Substitutions in a minibinder against low-specificity L-threonine aldolase

The target was low-specificity L-threonine aldolase, an enzyme that cleaves threonine into glycine and acetaldehyde. Its site consisted mostly of loops, with short stretches of strand and helix, and mixed tryptophans with charged side chains.

Target sequence: MQWLDVRSDTVTQPTPAMREAMFAAVVGDDVYGDDPTVAELEALGARMLGKEAALFVPTGNFGNQLALLTHCRRGDEVILGDDCHIVWHETGGAAVIAGVQLRTIESELGVLDPRAIEARIRVGEDIHFPRTGLICLENAHSNGRVIPLDVMAETRRVADRHSVPVHLDGARVFNAATHLGCDVREITQYADSVMCCLSKGLAAPVGSLLAGSRDFIARARRGRKLMGGGMRQAGVIAAPGIVALRQMSGRLAEDHANARALAARLAALPGVWLDEASVQINMVWFRLADSVDVTALMDALADAGVKANPPEDGWMRVVTHWQVSAADVERLADVFEAALTDRA

Starting 94-residue minibinder: SPKKMSKPFLKKMRKQLRKLLNRAMEKFKGDPKIVALLARLLYLVNELAKANAEEIKRIAAEARAVLKGLKGIKDRMIKKVLGTVEIYVRDHEQ

Backbone model:
Amino acid sequence: MQWLDVRSDTVTQPTPAMREAMFAAVVGDDVYGDDPTVAELEALGARMLGKEAALFVPTGNFGNQLALLTHCRRGDEVILGDDCHIVWHETGGAAVIAGVQLRTIESELGVLDPRAIEARIRVGEDIHFPRTGLICLENAHSNGRVIPLDVMAETRRVADRHSVPVHLDGARVFNAATHLGCDVREITQYADSVMCCLSKGLAAPVGSLLAGSRDFIARARRGRKLMGGGMRQAGVIAAPGIVALRQMSGRLAEDHANARALAARLAALPGVWLDEASVQINMVWFRLADSVDVTALMDALADAGVKANPPEDGWMRVVTHWQVSAADVERLADVFEAALTDRA
Amino acid sequence: SPKKMSKPFLKKMRKQLRKLLNRAMEKFKGDPKIVALLARLLYLVNELAKANAEEIKRIAAEARAVLKGLKGIKDRMIKKVLGTVEIYVRDHEQ
């Protein structure tokens, strides 16, 4: 049985070209700087993200925590959205690894008001205040929202006025760029450091990049060693990352079109609500009415060979990626329609 | 956690509900009992947008009572009304 897996883009299998690149990879001990494939990936990632240098890290979680550790002093405050990955999905790592405090802002679907950011920056000499060490943004957000460029630019201006660095959780930054119709550097220019994931919609099996200035990355490399992320002969997993950047970053519009096609079908169904205009990337978040039999719905999906996460708090998410075709989207929509409109 | 995702969509949901309810009233214009229930829902949808915390509780209870009067009608448009009003009311209570 071949599963249609729409739980996330983290479930993607590497492409045939990636498997060939893994097999053929020239490797070495990256601790000595002897892995030419890791070096190539890091140089390519730095160029594409518009940064002086980049560092290959095992996961996006690792990359975010490393950025906190590298930017901040213990006890610093970090300003960020209350719904972002660093707050919800990194196991309290900010407190444990960097030793920082998270100062959250209420977001509008992951978009932070720059005025609210500025209001939270600690100004003046007061012995009661921690230092504001960092502002973190997430773009695209896991709720599917892309931060507009003018908001990114205003956030940069706020950060500059107060000499506070900006870290971008850019796990899906190439999706954000695809939605905005711009080069990814038009987004990343507003951040001092950027993390991007190679193993989501770009379909590499493993890894993320942390990019920034040469000096920042030199310091981050030491932190990577401290955190146990310095991998020897990692060229074997860096090789598919090169393919991901070169071949997959340019096709994300297909995933976004498939997500919009699915959203149009779902929006018409009883017991479902979503705003089609809010579908910006490869994810469809939608509301389910309490009267929907969730158990029956999940059983219908599983019986049709679909892996999907169940709803949480009346919200359900479906994610498209390279292994989800337009025909798969039509079949998935048919399963939802049968489950939500059929008499039992 | 997606709990907070609902608030930014309330205005759009209300606009879509107004359109849906008006279309449903036109479709069922030959049935005064259904039209009355749909018109009452439209009124409550509008009032919920203006409501304070105590009014939200009262309006939500009345909306749910009206929804019971429409339950069991085998029509795709009515089923869409029921589900969408249910979501809209729930999301205002939070």
């Amino acid at each position: 049985m071949q599963w249609l897996d729409v739980r996330s883009d983290t479930v993607t299998q590497p492409t045939p070209a990636m498997r060939e690149a893994m097999f053929a990879a020239v490797v070495g001990d990256d601790v000595y700087g002897d892995d030419p494939t890791v070096a190539e990936l890091e140089a390519l990632g730095a160029r594409m993200l518009g940064k002086e240098a980049a560092l290959f890290v095992p996961t996006g979680n690792f990359g975010n925590q490393l950025a906190l550790l590298t930017h901040c002093r213990r006890g610093d405050e970090v300003i960020l959205g209350d719904d972002c990955h660093i707050v919800w999905h990194e196991t309290g790592g900010a407190a444990v690894i960097a030793g920082v405090q998270l100062r959250t802002i209420e977001s509008e679907l992951g978009v932070l008001d720059p005025r609210a950011i500025e209001a939270r920056i600690r100004v003046g000499e007061d012995i009661h205040f921690p230092r504001t060490g960092l502002i973190c943004l997430e773009n695209a957000h896991s709720n599917g929202r892309v931060i507009p460029l003018d908001v990114m630019a205003e956030t940069r201006r706020v950060a500059d006025r107060h000499s506070v660095p900006v870290h971008l959780d850019g796990a899906r930054v190439f999706n954000a760029a695809t939605h905005l119709g711009c080069d990814v550097r038009e987004i990343t220019q507003y951040a001092d450091s950027v993390m991007c994931c190679l193993s989501k919609g770009l379909a590499a099996p493993v890894g993320s990049l942390l990019a920034g200035s040469r000096d920042f990355i030199a310091r981050a490399r030491r932190g990577r060693k401290l955190m146990g992320g310095g991998m020897r002969q990692a060229g074997v997993i860096a090789a598919p990352g090169i393919v991901a950047l070169r071949q997959m970053s340019g096709r994300l519009a297909e995933d976004h079109a498939n997500a919009r096609a699915l959203a149009a079908r779902l929006a018409a169904l009883p017991g479902v609500w979503l705003d089609e205009a809010s579908v910006q990337i490869n994810m469809v978040w939608f509301r389910l009415a309490d009267s929907v039999d969730v158990t029956a719905l999940m059983d219908a999906l599983a019986d049709a060979g679909v892996k999907a996460n169940p709803p949480e708090d009346g919200w359900m998410r479906v994610v498209t990626h390279w292994q989800v075709s337009a025909a798969d989207v039509e079949r998935l929509a048919d399963v939802f329609e049968a489950a939500l409109t059929d008499r039992a | 956690s997606p709990k907070k995702m609902s608030k930014p969509f309330l205005k759009k949901m209300r606009k879509q509900l107004r359109k849906l309810l008006n279309r449903a009233m036109e479709k069922f214009k030959g049935d005064p009992k259904i039209v009355a229930l749909l018109a009452r829902l439209l009124y409550l949808v509008n009032e919920l947008a203006k409501a304070n915390a105590e009014e939200i509780k009262r309006i939500a209870a009345e909306a749910r009572a009206v929804l019971k009067g429409l339950k069991g009608i085998k029509d795709r448009m009515i089923k869409k009304v029921l589900g969408t009003v249910e979501i809209y009311v729930r999301d205002h209570e939070q």

The binder met the target through helices 1 and 4. Every structure and outcome here came from computational prediction, and nothing was measured in a laboratory.

1. P8→Y improved predicted binding. In binder helix 1, proline had touched only target L109, whereas tyrosine lay against both E108 and L109. Wider coverage of this loop, or removal of a proline from the helix, may have helped. Y8 was carried forward.

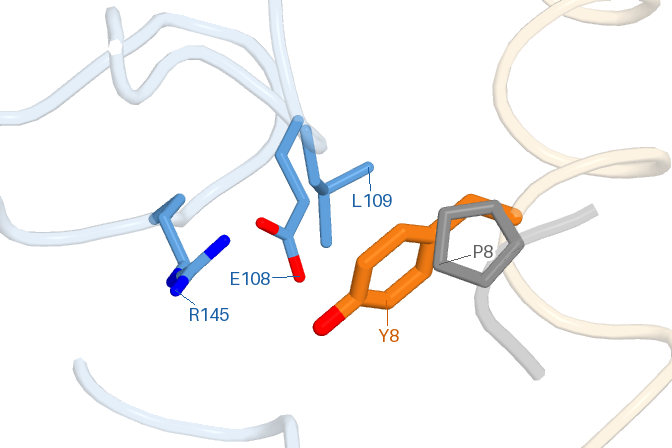
P8→Y beside target E108, L109 and R145, with the old side chain gray, the new one orange and target residues blue. The close-ups each come from a single predicted structure, whose polar contacts are dashed; the description keeps to bonds found in a majority of the models.

2. I87→Y greatly reduced predicted binding. The isoleucine in helix 4 had rested on target R287, L288 and A289, and tyrosine added W273. However, binder P2 lost its backbone hydrogen bond to target W315, and binder K4 lost contact with target S107, suggesting that the larger ring shifted the binder. I87 stayed.

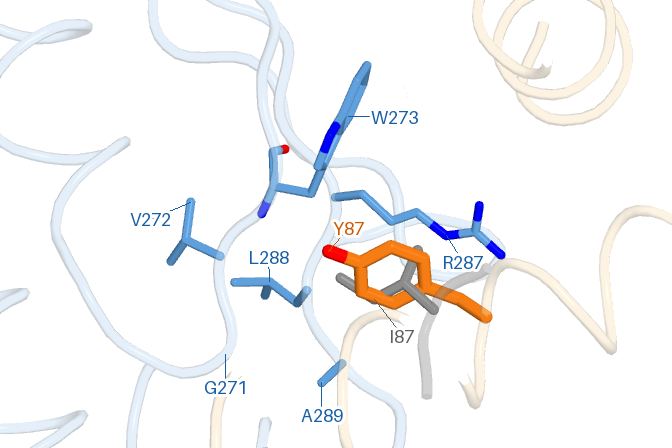
I87→Y near target W273, R287, L288 and A289.

3. With P2→L, predicted binding improved. At the start of helix 1, leucine retained proline's contacts with target E312 and D313 and the backbone hydrogen bond to W315. It also packed against target W285 and W315, whose aromatic rings probably suited a longer nonpolar side chain. L2 joined Y8 in the best design so far.

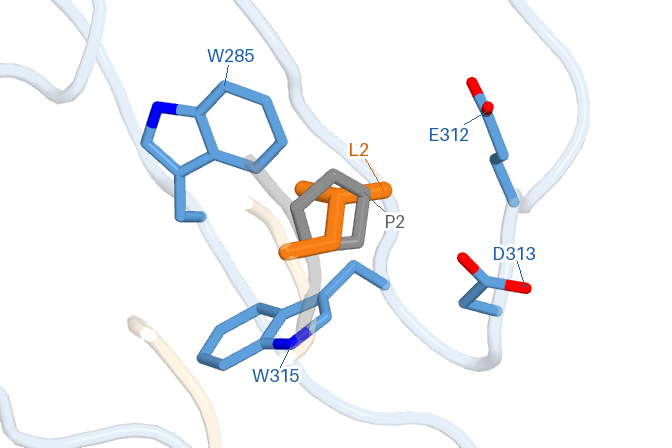
P2→L with target W285, E312, D313 and W315.

4. Y8→F + R90→E + D91→E left predicted binding essentially unchanged. Binder F8 kept the contacts with target E108 and L109 and added R145. In helix 4, E90 formed a salt bridge with target R287 in place of one with D290, now a nearby like charge, while E91 preserved the bridge to R287. Gains and losses may have balanced, and none of the three was kept.

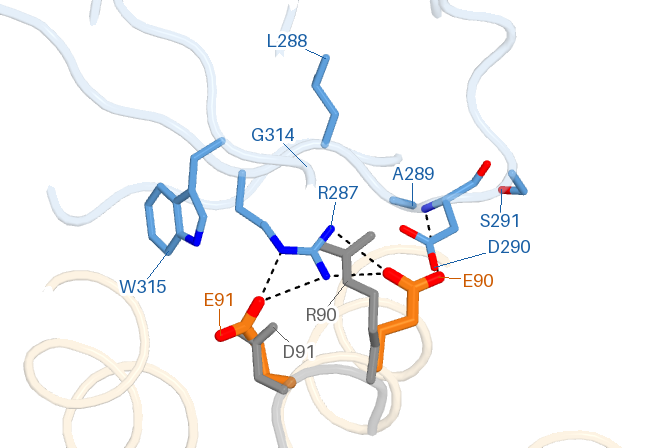
R90→E + D91→E near target R287, A289 and D290.

5. R90→K made little difference to predicted binding. Lysine preserved the salt bridge with target D290 but lacked arginine's hydrogen bond to the backbone of target L288, so that bond appeared dispensable. R90 remained.

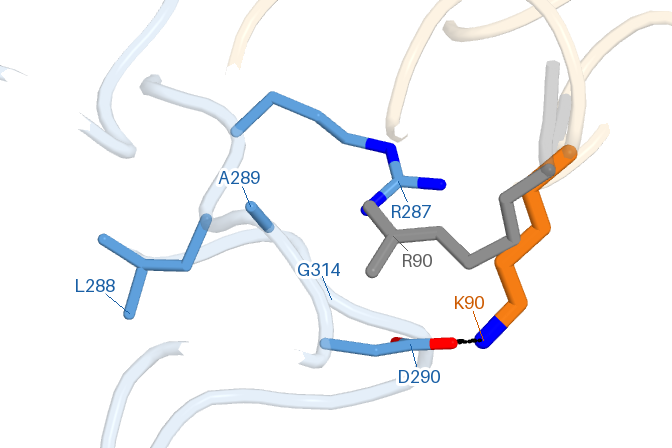
R90→K beside target R287, L288 and D290.

6. After K80→W, predicted binding was reduced. The lysine in helix 4 had hydrogen bonded to the target backbone at A267, L269 and V272. Tryptophan bonded to the A268 backbone instead and lay against A268, L269 and P270. That packing apparently could not replace an amino group able to engage several carbonyls at once, and K80 was retained.

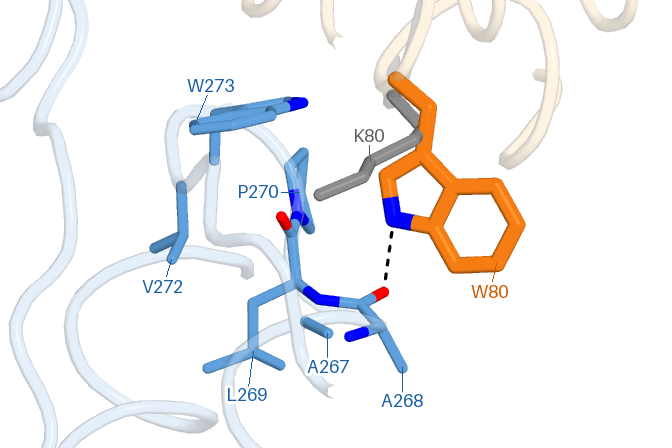
K80→W with target A267, A268, L269, P270 and V272.

7. I87→Y, now on the design carrying L2, reduced predicted binding sharply again. Tyrosine kept isoleucine's contacts with target W273, R287, L288 and A289 and added hydrogen bonds to the G271 and A289 backbones. Meanwhile, binder L2 lost its backbone bond to target W315, and binder E86 came off target A289. The ring was probably too bulky here, and it was discarded.

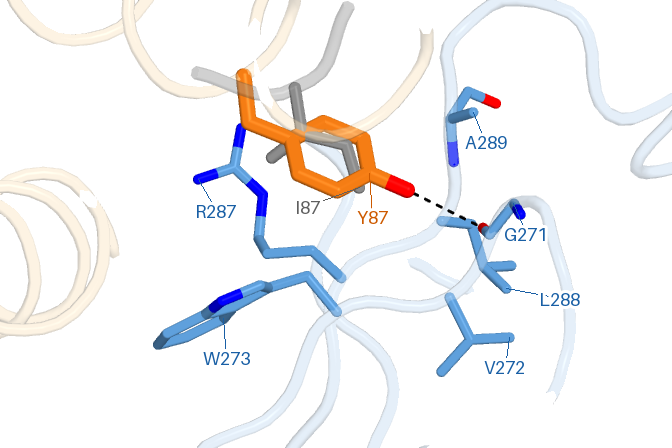
I87→Y among target G271, W273, R287 and A289.

8. K80→S reduced predicted binding. Serine made no lasting target contact, presumably being too short to reach the backbone that lysine had held, and binder R76 lost its salt bridge with target E337. Together with design 6, this suggested that position 80 needed both reach and a charged hydrogen bond donor. Lysine stayed.

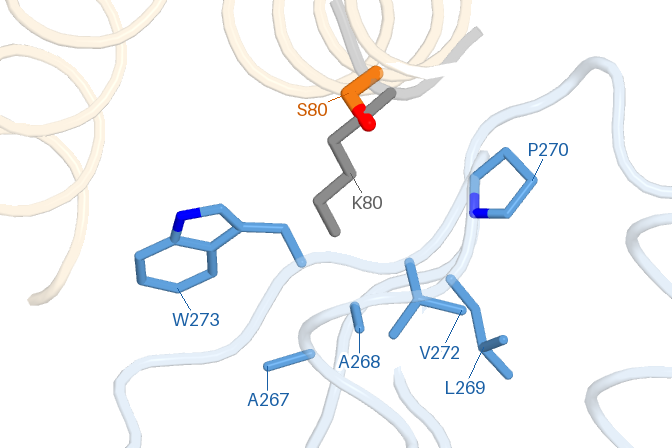
K80→S near target A267, L269 and V272.

9. Y8→W + F9→L + G83→W brought a large reduction in predicted binding. Binder W8 added contacts with target R145 and S278, and binder W83 pressed against target G271, V272, W273 and A289, a surface glycine had only grazed. Binder L9 kept target W273 and W315 but lost L109, D275 and S278. Crowding or lost aromatic packing could have been responsible, but no substitution was tested alone. All were dropped.

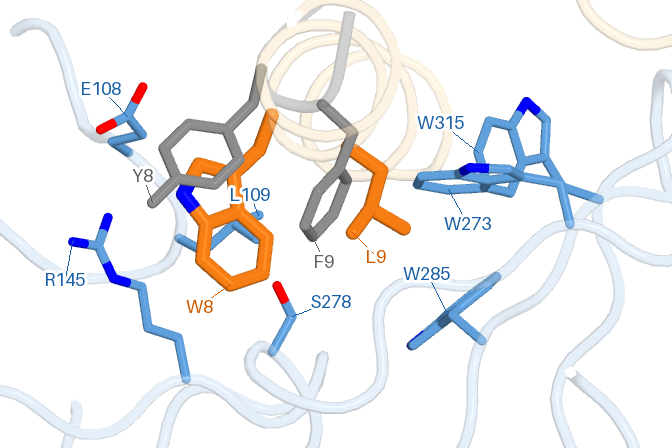
Y8→W + F9→L with target L109, R145, W273, S278 and W315.

10. For M5→R + I87→V + R90→K, predicted binding was reduced. Binder R5 stayed on target W285 and W315, adding L109 and a hydrogen bond to the N143 backbone. The smaller V87 lost target W273 and L288, while K90 kept the bridge to target D290. Since R90→K alone had been neutral, the other two were likelier causes. The set was not kept.

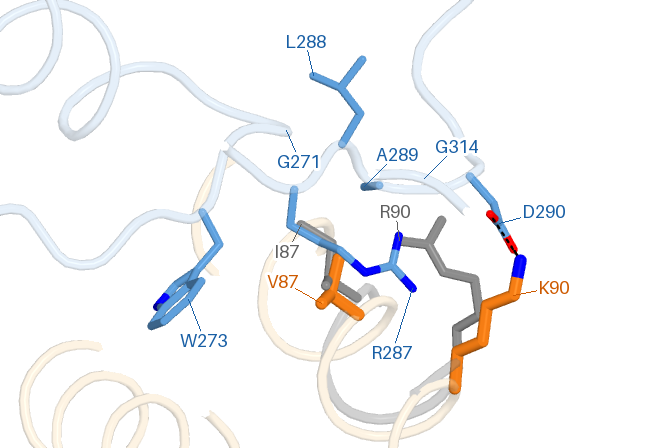
I87→V + R90→K beside target W273, R287, L288, A289 and D290.

11. M5→K reduced predicted binding. Lysine in helix 1 touched target W285 and W315, as methionine had, and added L109, while binder K4 stopped packing against target D82. The likely cost was stripping water from a charge on a nonpolar patch, which would also fit the arginine in design 10. M5 was retained.

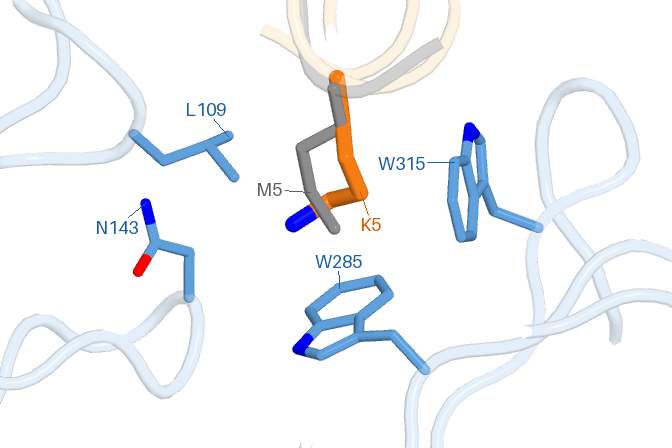
M5→K near target L109, N143, W285 and W315.

12. K7→R + M25→K + K79→A improved predicted binding. Binder positions 7 and 25, in helix 1, had no consistent target contact before or after. In helix 4, K79 had touched target A344, whereas alanine sat against P270. These contacts did not clearly explain the gain, and no single substitution could be credited. All three entered the best design so far.

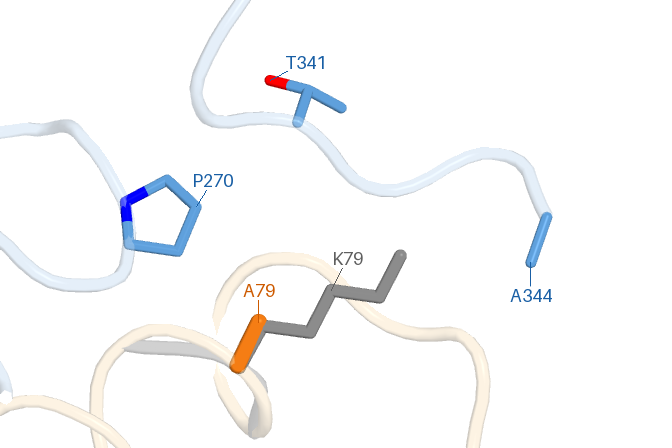
K79→A with target P270, T341 and A344.

13. With R90→D, predicted binding was about the same. Aspartate gave up the salt bridge with target D290 and the bond to the L288 backbone, and put a like charge near D290. It also removed a positive charge from beside target R287, which may have compensated. R90 stayed.

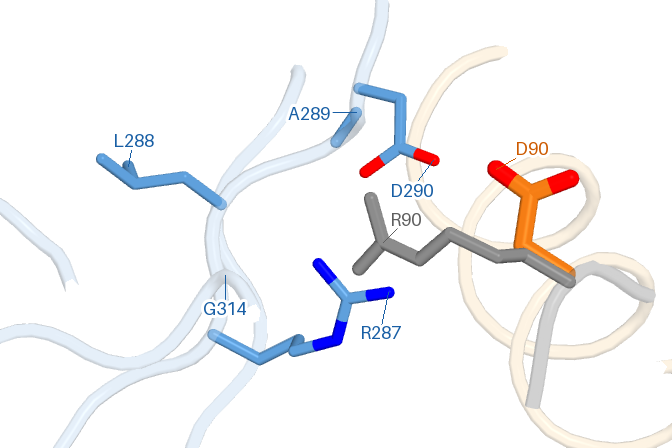
R90→D beside target R287, L288 and D290.

14. Y8→F left predicted binding effectively unchanged. Phenylalanine still lay on target L109 but no longer touched E108, suggesting that the tyrosine hydroxyl contributed little. Y8 was kept.

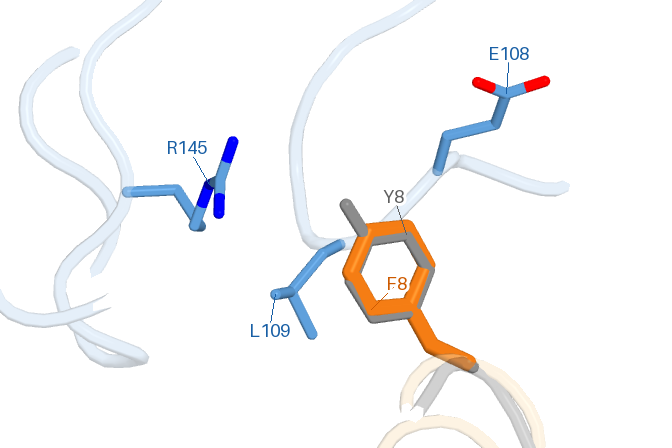
Y8→F near target E108, L109 and R145.

Design 12 was the best overall. It carried P2→L + K7→R + P8→Y + M25→K + K79→A, and its predicted binding was greatly improved over the start, with a confidently modelled interface.

Final sequence: SLKKMSRYFLKKMRKQLRKLLNRAKEKFKGDPKIVALLARLLYLVNELAKANAEEIKRIAAEARAVLKGLKGIKDRMIAKVLGTVEIYVRDHEQ

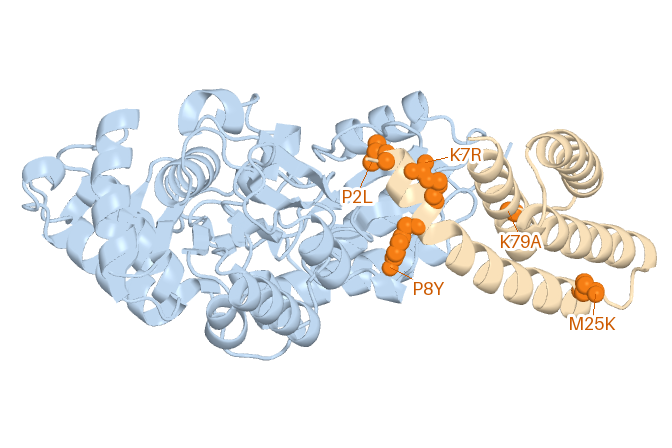
The final complex, with the target pale blue, the binder pale orange and side chains that differ from the start as orange spheres.

In binder helix 1, the predictions favored nonpolar side chains on the target's tryptophans: leucine at 2 and methionine at 5 against W285 and W315. They also favored tyrosine or phenylalanine at 8, against target L109. Binder F9 spanned target L109, W273 and W315, although it was never changed alone. Binder K4, S6, K12, M13, Q16, R76 and E86 supplied further modelled contacts but went untested.

In helix 4, the predictions favored lysine at 80, bonding to the target backbone, and isoleucine at 87, against target R287 to A289. Position 90, between opposite target charges, tolerated either charge. Alanine at 79 was supported only together with R7 and K25. The predictions argued against a positive charge at 5, serine or tryptophan at 80, and especially tyrosine at 87 or the combination of W8, L9 and W83, even where these added contacts.